# Mutating a minibinder against a DUF2384 domain-containing protein

The target is a DUF2384 domain-containing protein from the Terrabacteria group.

Target sequence: MAQVLEALARLADAPDTRSLVAADSTYDALVRMLDRPEVLAELRPRDPLAPARLRGLRLQQEILAAEGGSCSAQALAGALGITRQAIDKRRKRGALIGLSLGRRGYAYPVWQIGLAGLERVLAELRDLDPWTQAAYMLAPNRWLDGETPLSALRGGEIERVLAAARLYGEQIAA

Starting binder sequence: MSRVEYKFLFAGAAQLDDEERAEALDALKERLLAEPPEEAESLVRLFTASFGDFEPIRRALDEVAEELSR

Predicted structure:
């Protein structure tokens, strides 16, 4: 964390700072500014995890933005016709995916709205954190012949996805 | 460090070139071995299931498991 702040101080003097201000979000701009070879060359001697951390943050942003993006608990509650408290209860019991943003609360992938079979798939993955559950749904899956679990559920292939999810979850339980 | 933090560090490491990845994986092995042994064992099982198809990460996790068994 302190080394990231040092890198930001050096970048404040860089000629690229104006283009970073024009980025879509402040968070995205900071990640893109730090995930550059010249910045990473300064950070690596002190923190060999910095490159992996920045790539991990970009992966988190990709998950949040995937398949129509993510929304607030209030927006999801409105879309489903239920209360925000009901959203929180469903999240806590694993019936839907809420991605923790720390102090900013939770983001809810919109692709889960109306997705038949999702709660059953999440039950097979109940030992995984929500970020891993979302990544699972979005990633090509060898047990689904390279299709993503999300695409397969959209095609109505609920039992096929359940079988794949159970195999994935069993690898972790061993 | 949380399971989610570890997960994204491994996922990020998988996208690095060979030199940067090796440095990151060495640091991740040190971090895992600094955890309580029972927690480290649980994390190794979790990440082997998640990343075991990527040989550099599987090798790093196998090395941690070997150290934990000593």

All structures here are computed models, and the effects on binding are predictions that have not been tested by experiment.

## Design 1: L16F and D53W

In the starting binder, loop residue Leu16 rests on the target's Pro51 and Ala52, while Asp53, in another loop, forms a salt bridge with target Arg142. Replacing both with aromatic residues is predicted to be strongly deleterious.

Phe16 extends to target Arg55, but binder Gln15 loses its backbone hydrogen bond to that arginine. Trp53 gives up the salt bridge to lie against target Ile172. Crowding at position 16, the lost charge pair, or both could be responsible. The starting design is kept.

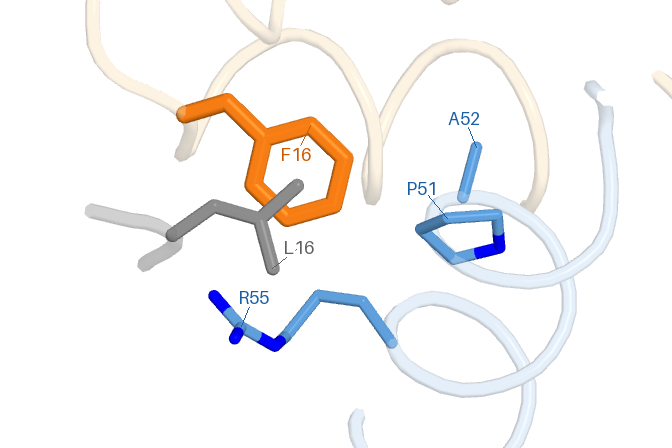
L16F beside target Pro51, Ala52 and Arg55, with the old side chain in gray, the new one in orange and target residues in blue. Only one of the repeated predictions is pictured each time, with dashes for its possible hydrogen bonds; only those that persist from model to model count as bonds in the text.

## Design 2: K7S and A11V

On the binder's first helix, Lys7 lies against target Thr132 and Ala11 grazes target Leu59. Together, K7S and A11V are expected to reduce affinity.

The short serine hardly reaches Thr132. Val11 meets Leu59, but binder Gln15 loses its hold there, so one contact may simply replace another. Neither mutation is retained.

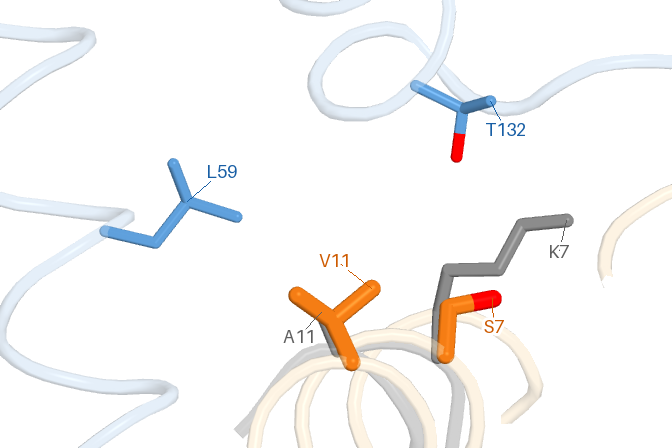
K7S and A11V with target Leu59 and Thr132.

## Design 3: R3E and K7Y

Binder Arg3, early in helix 1, has no stable partner, and Lys7 leans on target Thr132. With glutamate and tyrosine in their places, the design is predicted to bind better.

Tyr7 packs against target Asp129 and Trp131 and hydrogen-bonds to Thr132, including its backbone. A broad ring tipped with a hydroxyl plausibly suits this partly polar patch. Glu3 sits near the like-charged Asp129, although its own contribution cannot be separated. Both mutations carry forward in the best design so far.

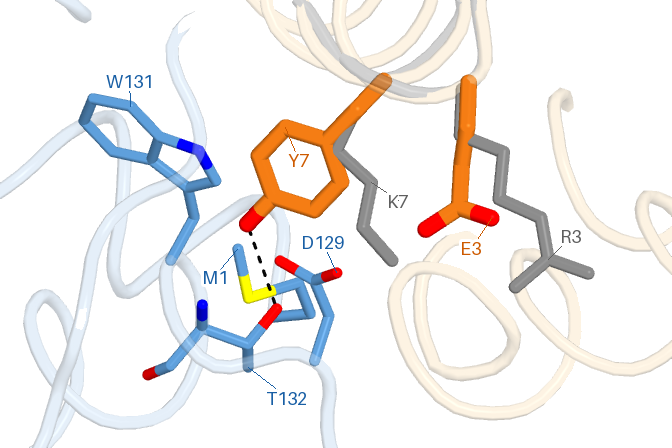
R3E and K7Y near target Asp129, Trp131 and Thr132, with the old binder laid onto the new pose.

## Design 4: V4E and E20D

Val4 in binder helix 1 contacts target Trp131. Glu20 in helix 2 packs against target Pro51 and Arg44, forming a salt bridge with the latter. This pair of mutations is predicted to diminish binding.

Glu4 leaves the tryptophan and hydrogen-bonds to target Ser100. The shorter Asp20 keeps its bridge but loses Pro51, and binder Glu19 and Glu23 lose their bridges to Arg44. Either site could explain the decline, and both mutations are discarded.

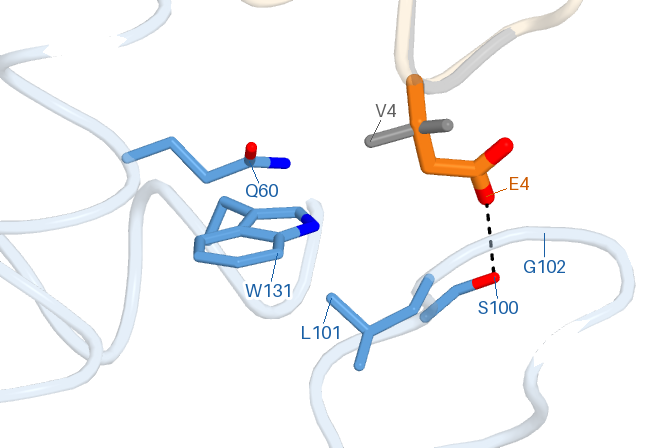
V4E among target Gln60, Ser100, Leu101, Gly102 and Trp131.

## Design 5: V4H and R31I

Binder Val4 touches target Trp131, while Arg31 in helix 2 lies near another positive charge, target Arg53. The combination of V4H and R31I is predicted to be neutral.

His4 preserves the tryptophan contact and hydrogen-bonds to target Asp129, and Ile31 removes the like-charge pairing. However, the pose shifts and binder Tyr7 loses Asp129 and Trp131, so gains and losses may cancel. The best design so far is unchanged.

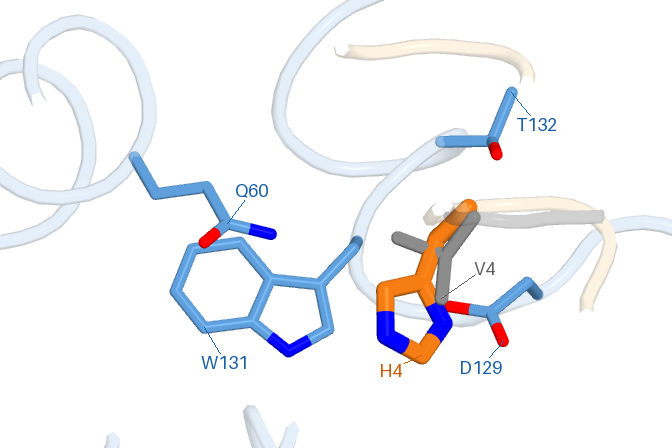
V4H near target Asp129, Trp131 and Thr132, with the old binder laid onto the new pose.

## Design 6: A11I and A27I

Binder Ala11 brushes the target's Leu5 and Leu59, and Ala27 in helix 2 sits against target Leu49. With both enlarged to isoleucine, the binder is predicted to bind worse.

Ile27 adds target Pro48. Ile11 packs on Leu59, which binder Phe8 no longer touches. As with Val11, a branched side chain here may displace a neighbor from that leucine, though neither was tested alone. Both alanines stay.

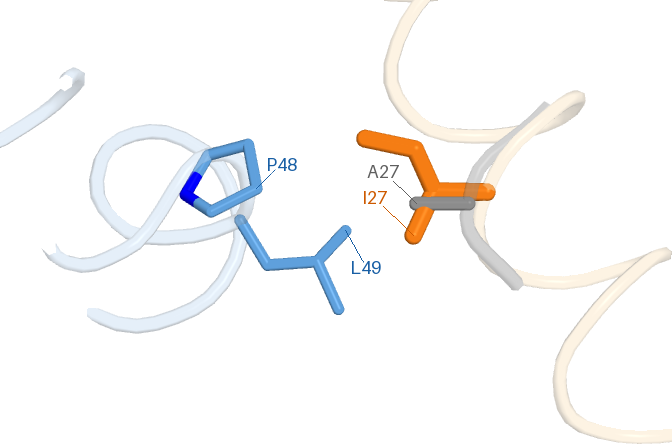
A27I next to target Pro48 and Leu49.

## Design 7: Q15M and L16Y

At the end of binder helix 1, Gln15 only skims the target's Leu5, Ala9, Arg55 and Leu59. Its neighbor Leu16 covers target Pro51 and Ala52. These two mutations are expected to reduce affinity sharply.

Contacts actually grow locally: Met15 packs on Arg55 and Leu59, while Tyr16 reaches Arg55 and hydrogen-bonds to the Pro51 backbone. They do not explain the result. Both designs with a ring at position 16 fare very poorly, hinting at a size limit, but each carries a second mutation. The pair is dropped.

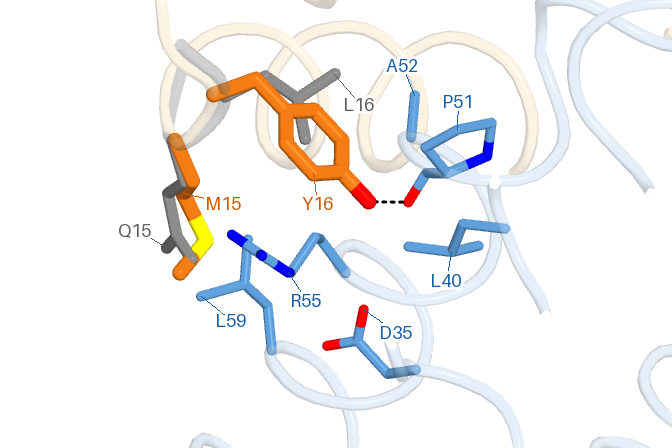
Q15M and L16Y near target Pro51, Ala52, Arg55 and Leu59, with the old binder laid onto the new pose.

## Design 8: Q15E and A27E

Glutamate replaces both binder Gln15, loosely placed by target Arg55 and Leu59, and Ala27, which touches target Leu49. The predicted effect is neutral.

Glu15 makes a backbone hydrogen bond with Arg55 and contacts Leu59. Glu27 lies along target Pro48 and Leu49, presumably using the hydrocarbon part of its side chain. Position 27 thus appears to have room for more than alanine, but neither mutation is adopted.

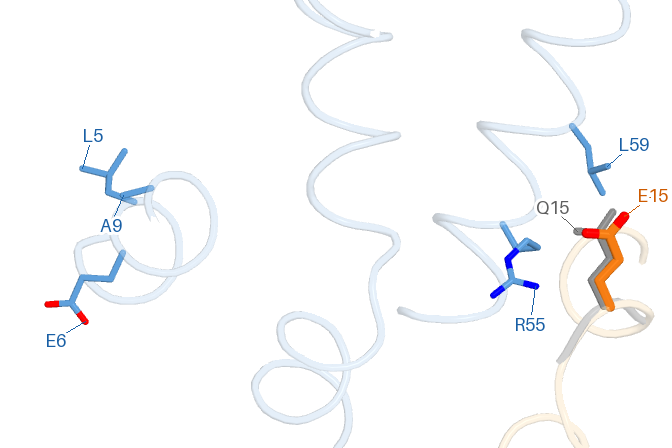
Q15E with target Leu5, Glu6, Ala9, Arg55 and Leu59.

## Design 9: Y7N and Q15R

Binder Tyr7 spans the target's Asp129, Trp131 and Thr132, whereas Gln15 makes only glancing contacts around target Arg55. Introducing asparagine and arginine is predicted to be deleterious.

Asn7 hydrogen-bonds to Asp129 and Thr132 but lacks the ring's packing. Together with the serine result, this suggests that a small polar residue is insufficient here. Arg15 forms a backbone hydrogen bond with Arg55, yet its positive charge may also carry a cost. Both mutations are set aside.

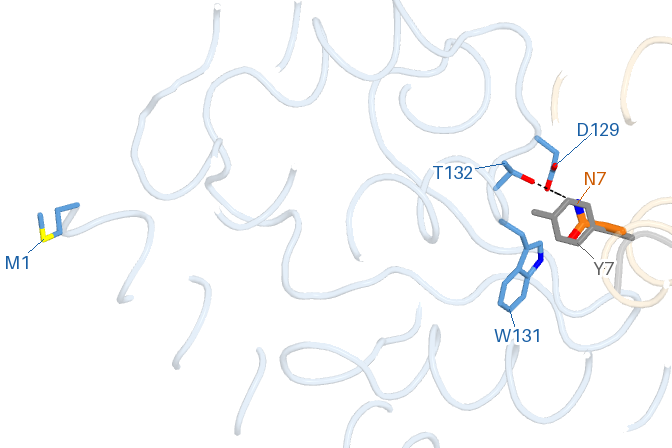
Y7N beside target Met1, Asp129, Trp131 and Thr132.

## Design 10: Q15E

Here the only mutation is at binder Gln15, with its light contacts near target Arg55 and Leu59. The design is predicted to bind about as well as the best design so far.

Glu15 gains a backbone hydrogen bond to Arg55, an interaction that needs no particular side chain and apparently adds little. Glutamine remains.

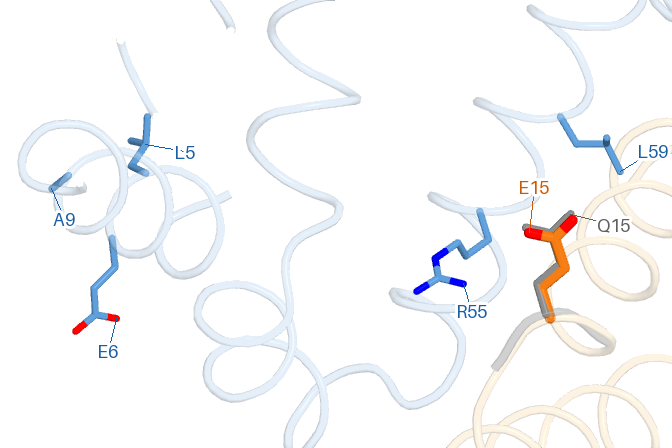
Q15E near target Leu5, Arg55 and Leu59.

## Design 11: F51Y

Phe51, in binder helix 3, packs against the target's Met1 and Leu5. Adding a hydroxyl to its ring is expected to reduce affinity.

Tyr51 keeps Leu5 but loses Met1. Both partners are nonpolar, so the hydroxyl probably finds little to compensate for leaving water. Phenylalanine is retained.

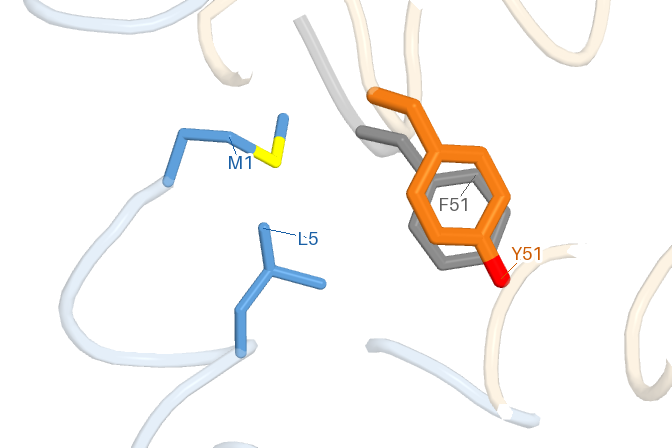
F51Y against target Met1 and Leu5.

## Design 12: A24Y and F54V

Ala24 in binder helix 2 lightly touches the target's Pro48, Leu49 and Ala52, and loop residue Phe54 rests on target Ala2. Mutating both is predicted to diminish binding greatly.

Tyr24 packs on target Pro48, Leu49 and Pro51 and hydrogen-bonds to Arg44, while Val54 has no lasting contact. The pose moves, and binder Tyr7 loses Asp129 and Trp131. The new ring may wedge the proteins out of register, although losing Phe54 could matter too. Neither mutation is kept.

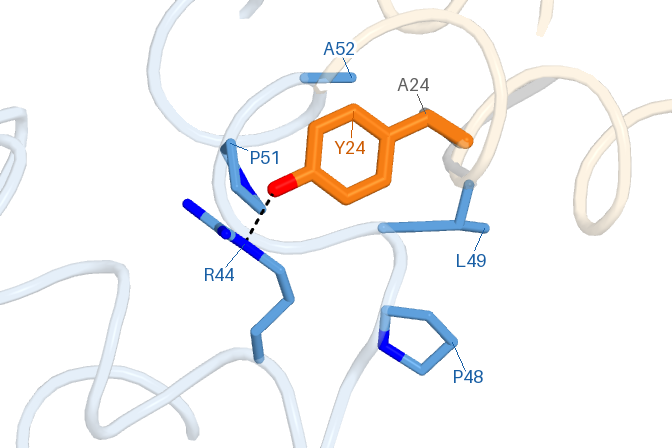
A24Y among target Arg44, Pro48, Leu49, Pro51 and Ala52, with the old binder laid onto the new pose.

## Design 13: F8N

Phe8 projects from binder helix 1 into a site formed by the target's Gly56, Leu59, Gln60, Ile63 and Trp131. With asparagine here, the design is predicted to bind worse.

Asn8 hydrogen-bonds to the backbone of target Arg53 and Leu57 but loses Leu59, Ile63 and Trp131. Binder Tyr7 also loses its hydrogen bonds to target Thr132. The new polar interactions seem unable to replace a ring filling a largely hydrophobic site, and Phe8 stays.

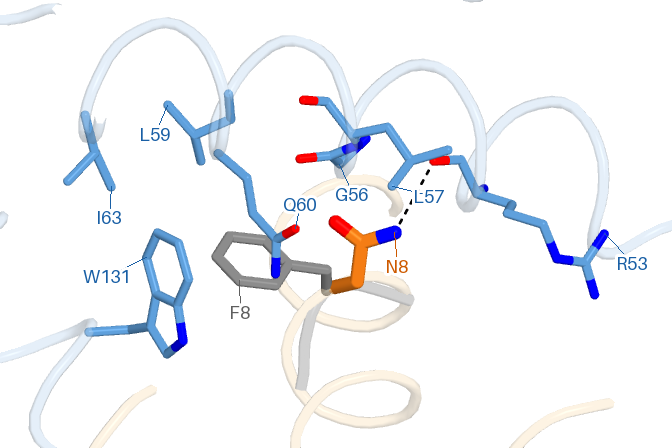
F8N surrounded by target Arg53, Gly56, Leu57, Leu59, Gln60, Ile63 and Trp131.

## Design 14: A24G

This mutation removes the methyl group of binder Ala24, which grazes target Pro48, Leu49 and Ala52. No appreciable change in affinity is expected.

Gly24 remains in faint contact with Pro48 and Leu49, so the methyl probably contributes little. The mutation is not carried forward.

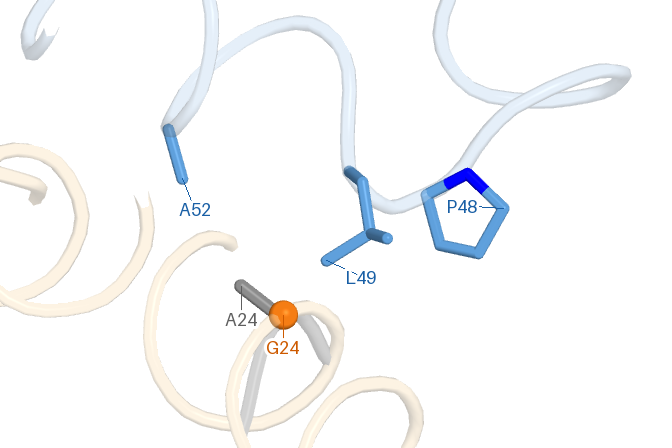
A24G beside target Pro48, Leu49 and Ala52.

## Design 15: Q15E and E55R

Binder Gln15 lies loosely by target Arg55 and Leu59, while Glu55 in binder helix 4 has no consistent contact. The two mutations together are predicted to be neutral.

Glu15 now forms a salt bridge with target Arg55, perhaps too exposed to water to add much. The binder's new Arg55 also finds no partner. Both mutations are left behind.

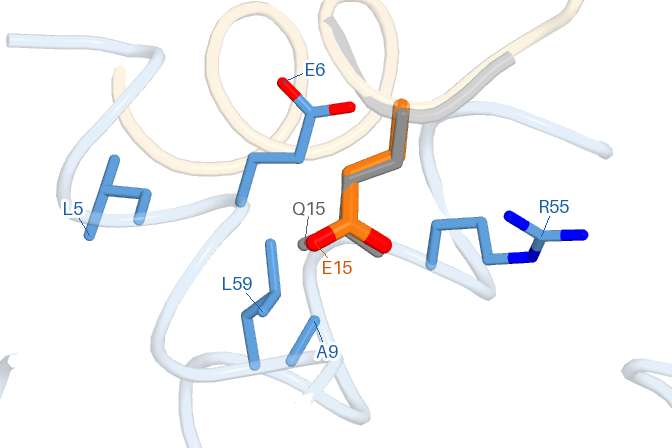
Q15E shown with target Ala9, Arg55 and Leu59.

## Design 16: E23Q

Glu23 in binder helix 2 forms a salt bridge with target Arg44. Removing its charge is predicted to leave binding essentially unchanged.

Gln23 just brushes target Pro48, and binder Glu19 also loses its bridge to Arg44. These bridges seem dispensable, possibly because binder Glu20 still pairs with the arginine. Glu23 stays in place.

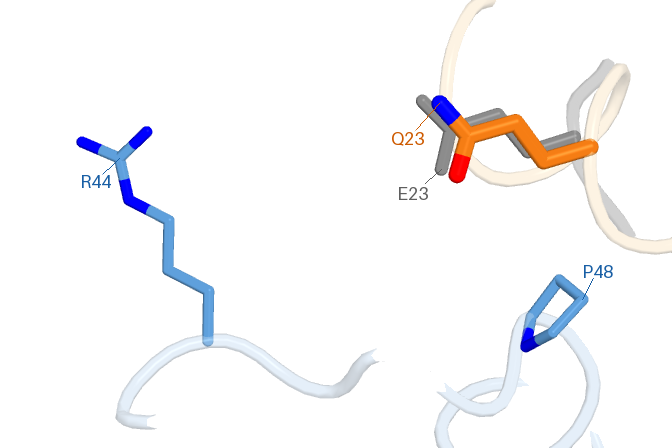
E23Q near target Arg44 and Pro48.

## Design 17: S50T

Ser50 in binder helix 3 makes only marginal contact with the target's Met1, Asp129 and Thr132. Threonine at this position is predicted to boost binding.

Thr50 hydrogen-bonds to target Tyr168, its added methyl perhaps helping to orient the hydroxyl. Helix 1 contacts also rearrange: binder Glu3 hydrogen-bonds to Thr132 and the Asp129 backbone, while Tyr7 leaves Asp129 and Trp131. Similar rearrangements in designs 5 and 12 bring no benefit, making the Tyr168 bond the likelier explanation. S50T joins R3E and K7Y in the best design so far.

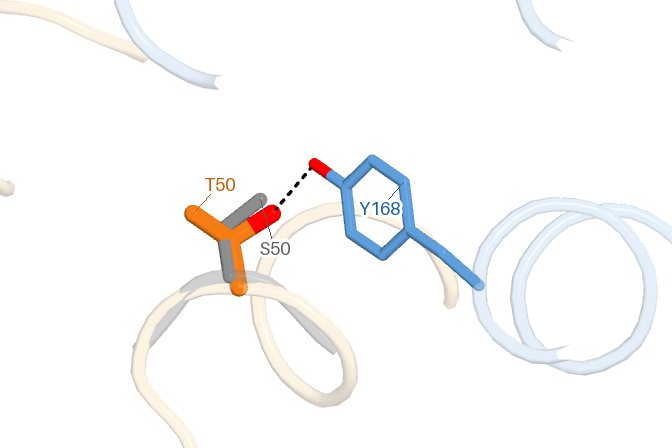
S50T with target Tyr168, with the old binder laid onto the new pose.

## Design 18: Q15E

With Thr50 present, binder Gln15 makes a backbone hydrogen bond with target Arg55 and packs on target Leu59. Glutamate in this setting is predicted to be neutral.

Glu15 keeps both contacts and adds a salt bridge to Arg55. Once more the charge seems to offer no net advantage, and Gln15 is retained.

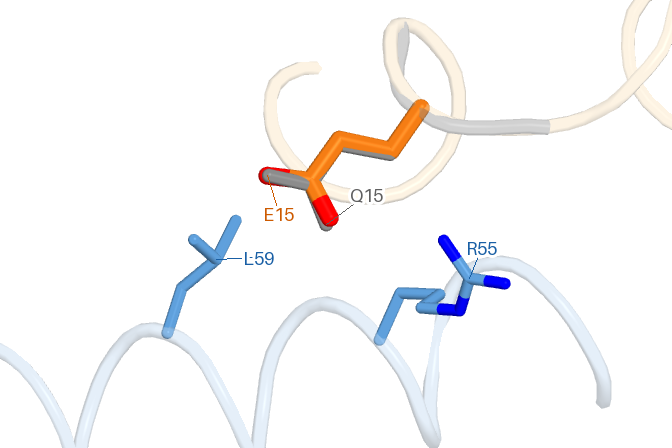
Q15E beside target Arg55 and Leu59.

## The final design

The best design overall is design 17, carrying R3E, K7Y and S50T. It is predicted to bind much better than the starting design, and its interface is modeled with confidence.

Final binder sequence: MSEVEYYFLFAGAAQLDDEERAEALDALKERLLAEPPEEAESLVRLFTATFGDFEPIRRALDEVAEELSR

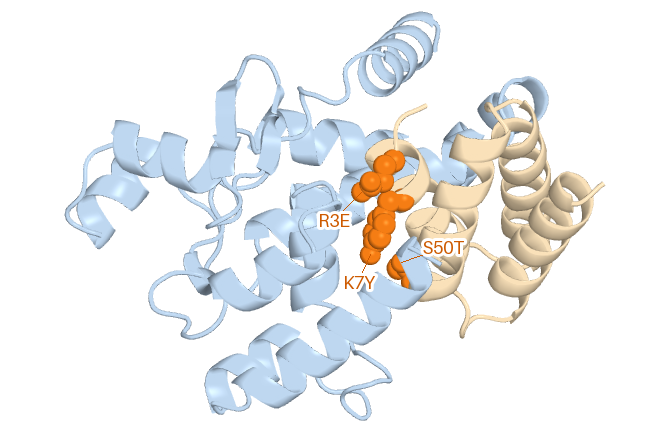
The final complex, with the target in pale blue, the binder in pale orange and side chains that differ from the start as orange spheres.

## What this target wants from a binder

The predictions favor nonpolar aromatic rings at binder positions 8 and 51. Phe8 fills the site around target Leu59, Ile63 and Trp131, and more polar replacements at either position are expected to reduce affinity. Binder Leu9, Leu16 and Leu28 extend the hydrophobic contact over target Leu49, Pro51 and Ala52.

Beside this core, the models favor binder Tyr7, which finally rests on target Thr132 and Ala135, together with Glu3, which hydrogen-bonds to Thr132 and the Asp129 backbone. Threonine at binder position 50 supplies a hydrogen bond to target Tyr168, and the nearby Arg45, Leu46 and Ala49 contact the target's C-terminal region.

Salt bridges are less decisive: adding one at binder position 15 or removing one at 23 is predicted to be neutral. Those from binder Glu20 to target Arg44 and from Asp53 to target Arg142 are worth preserving provisionally, since neither residue was mutated alone.

The predictions argue against branched residues at binder position 11, rings at 16 or 24, and small polar residues at 7, although all of this evidence comes from paired mutations. They favor side chains that fit the available space over those that merely add contacts.